Researcher: How does a nanobody grip a mostly helical surface where acidic side chains crowd beside a small hydrophobic patch? The target is an HI0074-family nucleotidyltransferase substrate binding protein from Prevotellaceae.

Target: MTNDSVEPRWHQRLATFRKALARLGEVVELHRTRPLTALEKDGMVQRFEYTQELAWKVLKNYLEYQGEIRLGGSRDTIRQAFAMGIIANTDPWFDMLESRNETSHVYDEDTEEDVIDKIMVTFYPILCELQQSLTDLENKD

Starting nanobody: QVQLQESGGGLVQAGGSLRLSCAASGNERYNRVIGWYRQAPGKEREFVAAIDSEGNTNYADSVKGRFTISRDNAKNTVYLQMNSLKPEDTAVYYCASSSQKYWGQGTQVTVSS

Predicted complex (target, then binder):
């Protein structure tokens, strides 16, 4: 059996990540032009949560493709991605994981607005940087 | 409930520098993130830069490398250092609180060629 014509799993995951990131970006752009409604805030957080999940998965798929067999979880994946130079800093990535857990477990307006602020200033930009880094890696192969 | 006051605008030659200040007072919940926006005549208001209470920053591509946002939490003041100014930077500059609920009245920046 040959898989020469089959896209690597991380390429397929990267394509899905791009789409999710674009949908999150729509709400980020909207927020830059006007205040969001309550429904739009909920939508931004929902789009952020699944975009972040895909970011973790594509990083894991890429690292497995490069030969990393035993990644324990999201923190191990982030550390290895930093060690390989795929991401520039681990701290904002760890903060992103913590913020996702907060929105997944307890919802209130203050927690949601704190996460939205972090998405606007820190999280969306680093997700965009990851997309670019992985795109560059995809093009080299 | 939140007051934002911009200052530091003026007329400057292209290539020059200006430093804008945004003094925030009132409910500290709305000053966790402070952003700068600008609006040129006949154009929509656009994002320039933002800073959170931890010092993380984000910039519009058009100003990266030329503008620096900073804050002094003790004074509740956010600064925008604008270097290498271009005529295209001519606009009214506004600061805004988190969620863009509160806006300053704006300060004019005019860059002459």
């Amino acid at each position: 059996m040959t898989n020469d014509s089959v896209e690597p799993r991380w390429h397929q995951r990267l394509a899905t990540f791009r789409k999710a990131l674009a949908r999150l970006g729509e709400v980020v752009e909207l927020h830059r032009t006007r205040p969001l409604t309550a429904l739009e805030k909920d939508g931004m957080v929902q789009r952020f949560e699944y975009t972040q999940e895909l970011a973790w998965k594509v990083l894991k798929n890429y690292l497995e493709y490069q030969g990393e067999i035993r990644l324990g979880g999201s923190r191990d994946t982030i550390r290895q991605a930093f060690a390989m130079g795929i991401i520039a800093n681990t701290d904002p990535w760890f903060d992103m994981l913590e913020s996702r857990n907060e929105t997944s477990h307890v919802y209130d307006e203050d927690t949601e607005e704190d996460v939205i602020d972090k998405i606007m200033v820190t999280f969306y930009p680093i997700l965009c940087e990851l997309q670019q880094s992985l795109t560059d890696l995809e093009n080299k192969d | 409930q939140v007051q934002l006051q911009e200052s530091g605008g003026g007329l400057v030659q292209a290539g020059g520098s200006l430093r804008l200040s945004c003094a925030a007072s009132g409910n500290e919940r709305y000053n966790r993130v402070i952003g700068w926006y600008r609006q040129a005549p006949g154009k929509e208001r656009e994002f320039v830069a933002a800073i959170d209470s931890e010092g993380n920053t984000n910039y519009a591509d058009s100003v990266k490398g030329r503008f620096t946002i900073s804050r002094d939490n003790a004074k509740n003041t956010v600064y925008l250092q604008m270097n290498s100014l271009k005529p295209e930077d001519t606009a009214v500059y506004y600061c805004a609180s988190s969620s863009q609920k509160y806006w300053g009245q704006g300060t004019q920046v005019t860059v002459s060629s």

Modeller: All structures and binding effects here are computed, not measured, and may be mistaken. Numbering runs sequentially along each chain, without an antibody scheme. Each variant mutates the incumbent, the best nanobody so far, and is compared with it.

Researcher: Take R29K, N58F, S99L and Q100N together. On the target, R29 pairs with D110 and D114, N58 bonds to the M120 backbone, S99 bonds to E113, and Q100 bonds to the H31 backbone beside R34 and P35.

Modeller: Predicted affinity decreases, and no reliable pose emerges. Several polar contacts are at risk together, so no single mutation can be blamed.

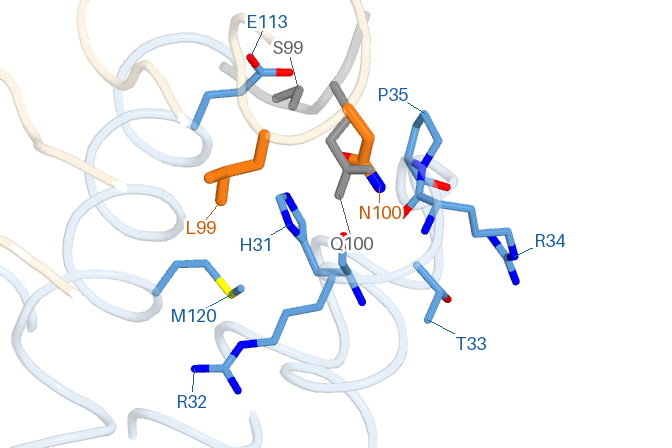
S99L and Q100N overlaid on the earlier pose near target H31, P35 and E113, with old side chains gray, new ones orange and target residues blue. Only one of the repeated predictions is pictured each time, with dashes for its possible hydrogen bonds; the discussion ignores those that don't recur across predictions.

Researcher: And N58R alone? Besides its hydrogen bond, this CDR2 asparagine rests against target V121.

Modeller: Computed binding goes down, with the pose uncertain. A long, charged side chain may be a poor match for this hydrophobic patch.

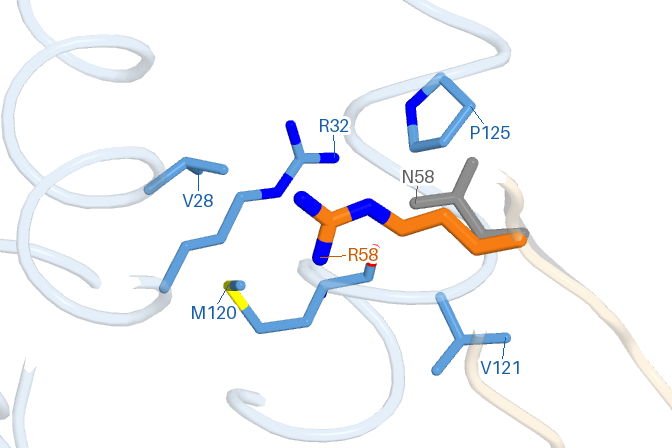
N58R overlaid on the earlier pose near target M120 and V121.

Researcher: What about S99Y, at the CDR3 serine that bonds to target E113?

Modeller: It is predicted to be harmful, and the nanobody has no dependable placement. Tyrosine keeps a hydroxyl, but probably holds it too far out to replace serine's.

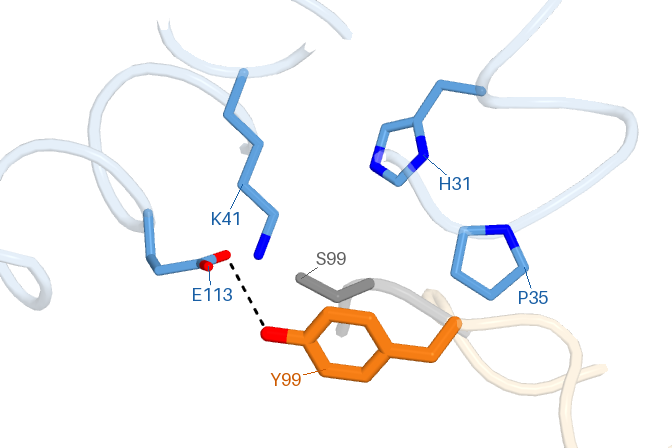
S99Y with target H31, P35 and E113.

Researcher: Q100W puts a large ring in CDR3, where glutamine meets target H31, R34 and P35.

Modeller: Predicted affinity increases, making this the incumbent. Tryptophan keeps the bond to the H31 backbone and lies along the target from H31 to P35. That broader contact plausibly outweighs the loss of N58's bond to target M120.

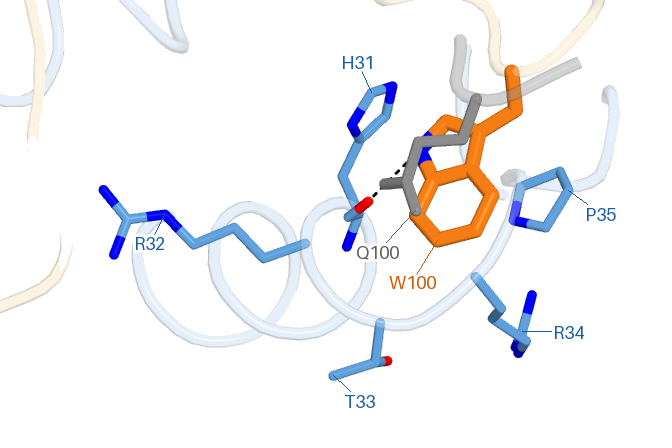
Q100W beside target H31 through P35.

Researcher: What does S98K do? This CDR3 serine hydrogen-bonds to target D117.

Modeller: It is predicted to boost binding and is carried forward. On the target, lysine forms a salt bridge with D114, bonds to the D110 backbone and lies against D110 and E113. A flexible positive side chain seems well suited to this acidic cluster. Binder Y30 also gains a bond to D110, while binder R29 trades its D110 salt bridge for a bond to target T111.

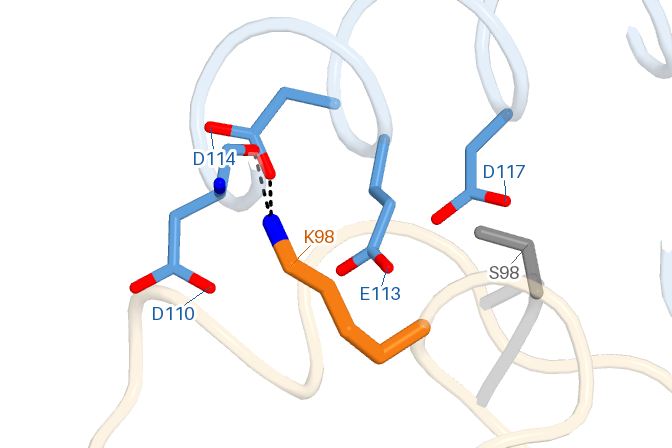
S98K among target D110, E113, D114 and D117, with the old binder overlaid on the new pose.

Researcher: Consider W100H. Tryptophan now bonds to the target's H31 backbone and covers T33, R34 and P35.

Modeller: Computed binding goes down sharply. Histidine keeps that bond but touches only H31, and although N58 regains its bond to target M120, losing contact with the loop is the likely cost.

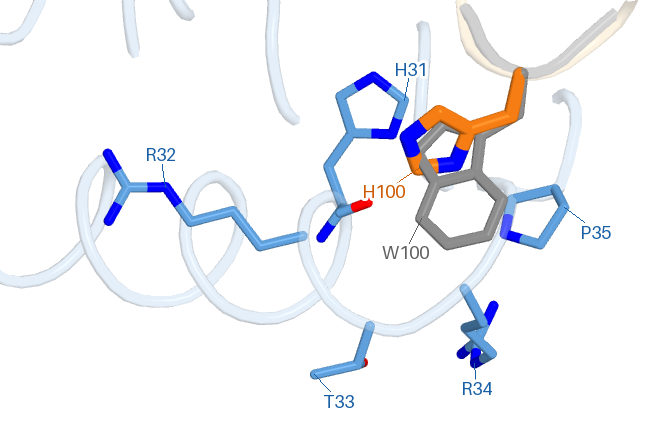
W100H beside target H31 through P35.

Researcher: A50L enlarges a CDR2 alanine that only grazes target V121.

Modeller: It is predicted to be harmless but no help, so the incumbent stays. Leucine reaches target M120 and V121, while binder D52 and N56 lose their contacts with target T122. The changes may cancel.

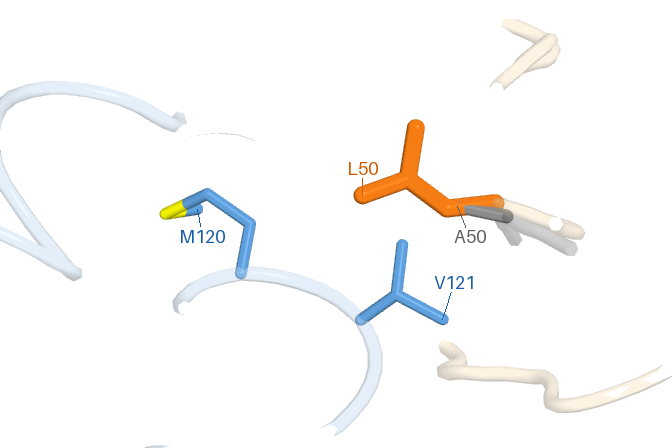
A50L with target M120 and V121.

Researcher: Suppose Y30N, N56L, K98N and W100V are combined. The old residues meet target D110, T122, the acidic cluster and the H31–P35 stretch, respectively.

Modeller: Predicted affinity decreases steeply, without a credible pose. Removing a positive charge and two aromatic rings probably strips too much contact, though their shares are unknown.

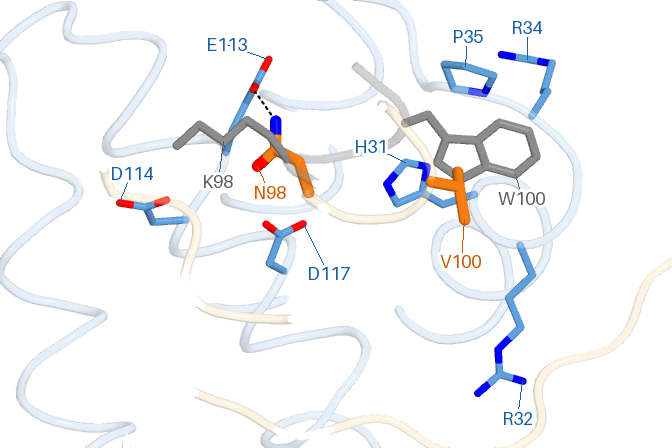
K98N and W100V near target H31, P35, E113 and D114.

Researcher: How about R29H, D52F, E54H and S99Q? On the target, R29 now pairs with D108 and D114, D52 bonds to T122, E54 sits near the like-charged D95, and S99 bonds to D117.

Modeller: The set is predicted to diminish binding greatly, leaving the pose unresolved. Any relief of repulsion at D95 may be swamped by disturbing the other contacts.

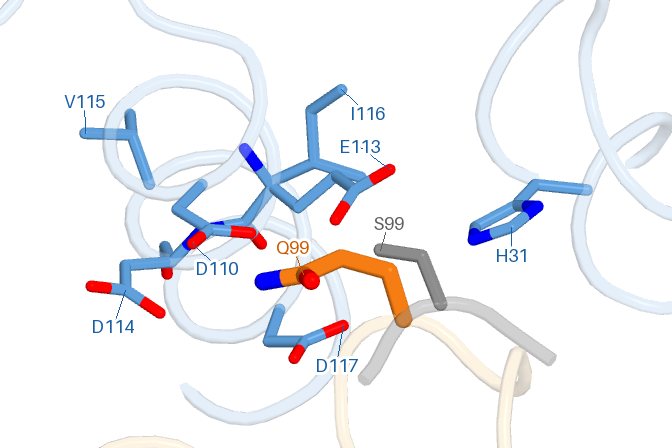
S99Q overlaid on the earlier pose near target H31, E113 and D117.

Researcher: Then R29K, S53I, Y59I and W100Q. R29 has those salt bridges, S53 has no lasting contact, Y59 brushes target R32, and W100 covers target T33 to P35.

Modeller: Computed binding goes up, and all four enter the incumbent. Q100 bonds to the backbone and side chain of target H31 and still touches R34 and P35. Binder F47, N58 and S99 gain bonds to the target backbone at R32, M120 and E113. Yet K29, I53 and I59 make no persistent contact, and other interactions disappear, including binder R32's salt bridge with target D114. The nanobody may settle better overall, but no one mutation earns the credit.

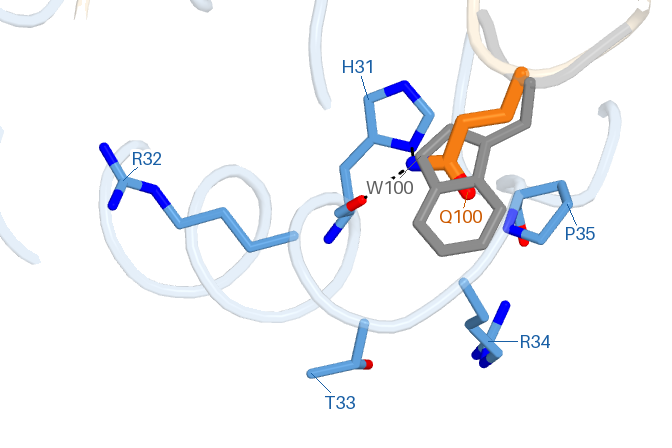
W100Q beside target H31 through P35.

Researcher: What of K29Y, V33N, N56I and N58I? K29 has no stable partner. On the target, V33 rests on D117, N56 skims V121 and T122, and N58 bonds to the M120 backbone.

Modeller: They are predicted to be very harmful, and no trustworthy pose results. Isoleucine cannot reproduce N58's side-chain hydrogen bond, which may be part of the reason.

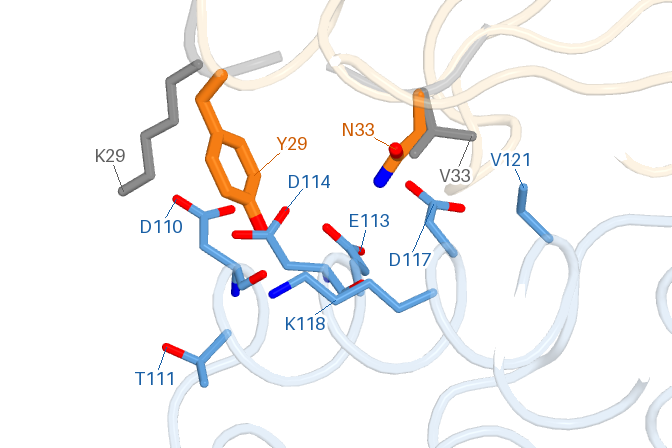
K29Y and V33N overlaid on the earlier pose near target D110, D114 and D117.

Researcher: How does S99Y fare in this incumbent, where serine bonds to target D117 and the E113 backbone?

Modeller: Predicted affinity decreases markedly, again with no clear placement. Serine seems to occupy a snug polar niche that cannot take a ring.

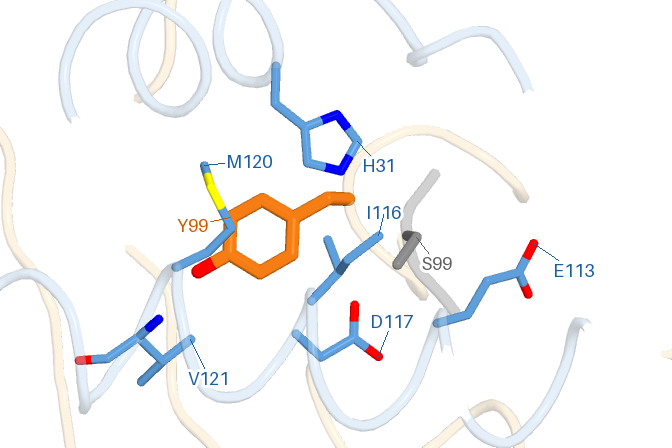
S99Y with target E113, I116 and D117.

Researcher: Take V33N, D52L, N56L and S99N. V33 touches target D117, D52 and N56 lightly meet target V121 and T122, and S99 has those same bonds.

Modeller: Computed binding goes down a long way, despite new contacts. On the target, N33 bonds to D117, L52 meets K118 and V121, L56 meets T122, and N99 bonds to H31. However, serine's bonds vanish, F47 loses its backbone bond, and K98 switches salt bridges from target D114 to D110 and E113. Disrupting that network may cost more than the additions return.

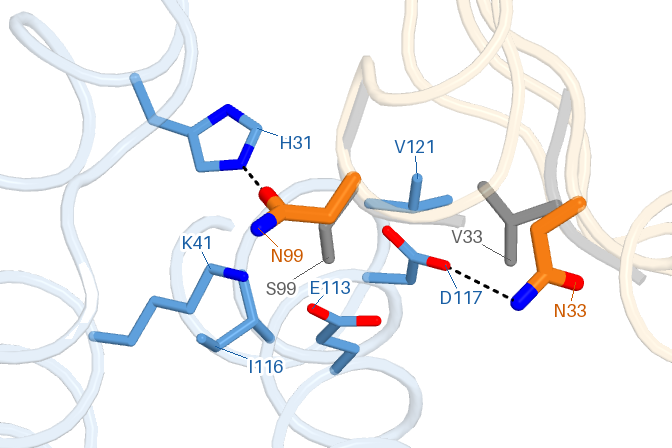
S99N and V33N near target H31, E113 and D117.

Researcher: And N56M alone, at that asparagine skimming target V121 and T122?

Modeller: It is predicted to diminish binding. Methionine only brushes those residues and target P92, while Q100 loses its bond to target H31's side chain. The contacts do not explain that distant effect.

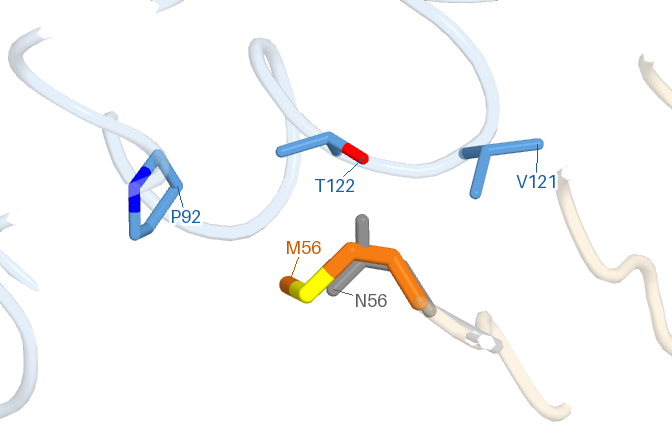
N56M with target P92, V121 and T122.

Researcher: What about V33Y, A50V, N56L and N58L? V33 rests on target D117, A50 and N56 graze target V121, and N58 bonds to the target's M120 backbone.

Modeller: Predicted affinity decreases. Y33, V50 and L56 all press on V121, and E54 no longer lies near target D95, but L58 makes only glancing contact. Extra hydrophobic packing may not repay the missing hydrogen bond.

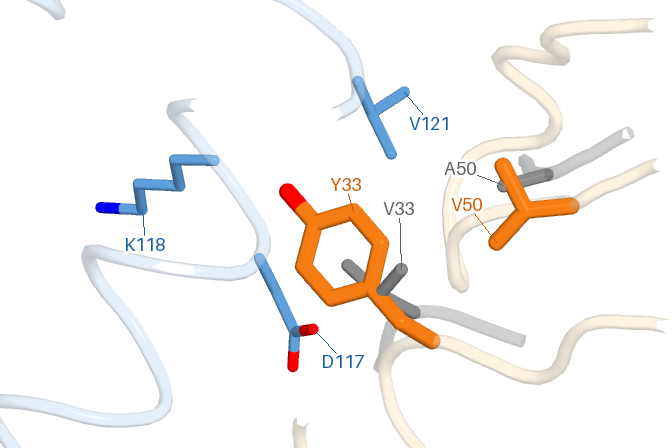
V33Y and A50V with target D117, K118 and V121.

Researcher: S99D puts a carboxylate where serine bonds to target E113 and D117.

Modeller: It is predicted to be strongly harmful, with no convincing pose. Aspartate cannot donate serine's side-chain hydrogen bonds and is probably repelled by both acids.

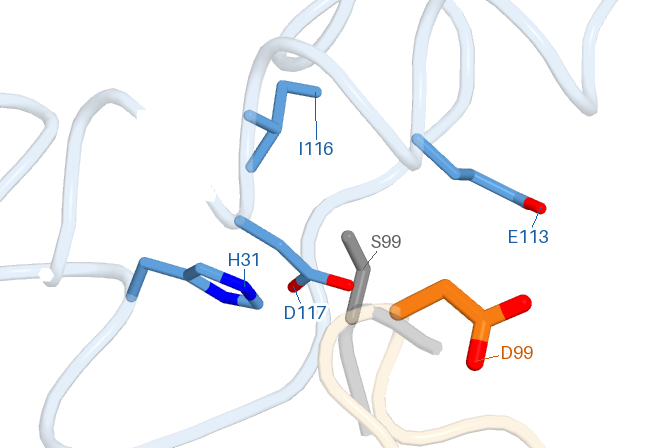
S99D overlaid on the earlier pose near target E113 and D117.

Researcher: Which design comes out best?

Modeller: The one carrying R29K, S53I, Y59I and S98K, with position 100 back at glutamine. Its predicted binding is far better than the start's, with moderate confidence in the interface.

Final nanobody: QVQLQESGGGLVQAGGSLRLSCAASGNEKYNRVIGWYRQAPGKEREFVAAIDIEGNTNIADSVKGRFTISRDNAKNTVYLQMNSLKPEDTAVYYCASKSQKYWGQGTQVTVSS

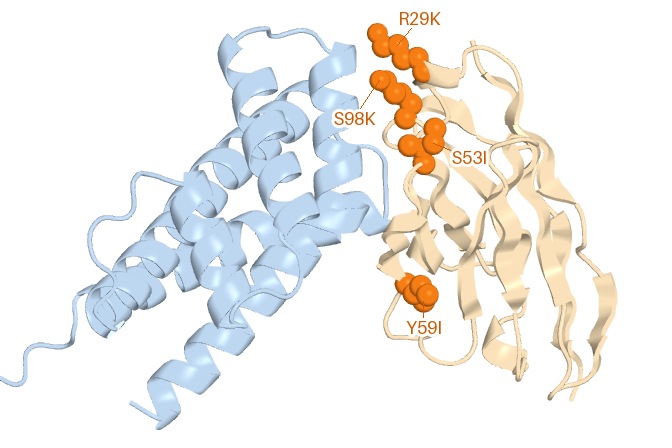
The final complex, with the target pale blue, the binder pale orange and side chains differing from the start as orange spheres.

Researcher: What does this target want from a binder?

Modeller: The predictions favor positive charge facing its acidic helix, with binder K98 at target D114 and binder K101 at target E113, supported by Y30 against target D110. They favor a small hydrogen-bond donor at binder position 99, where every replacement for serine, alone or in combination, loses. Position 100 appears to need a side chain that bonds to target H31 and reaches R34 and P35, as glutamine and tryptophan do. They also favor keeping N58 at the target's M120 backbone, V33 against target D117 and framework F47 against target R32. They argue against bulk or negative charge at 99, arginine at 58 and histidine at 100, and show no gain from added hydrophobic bulk around target V121.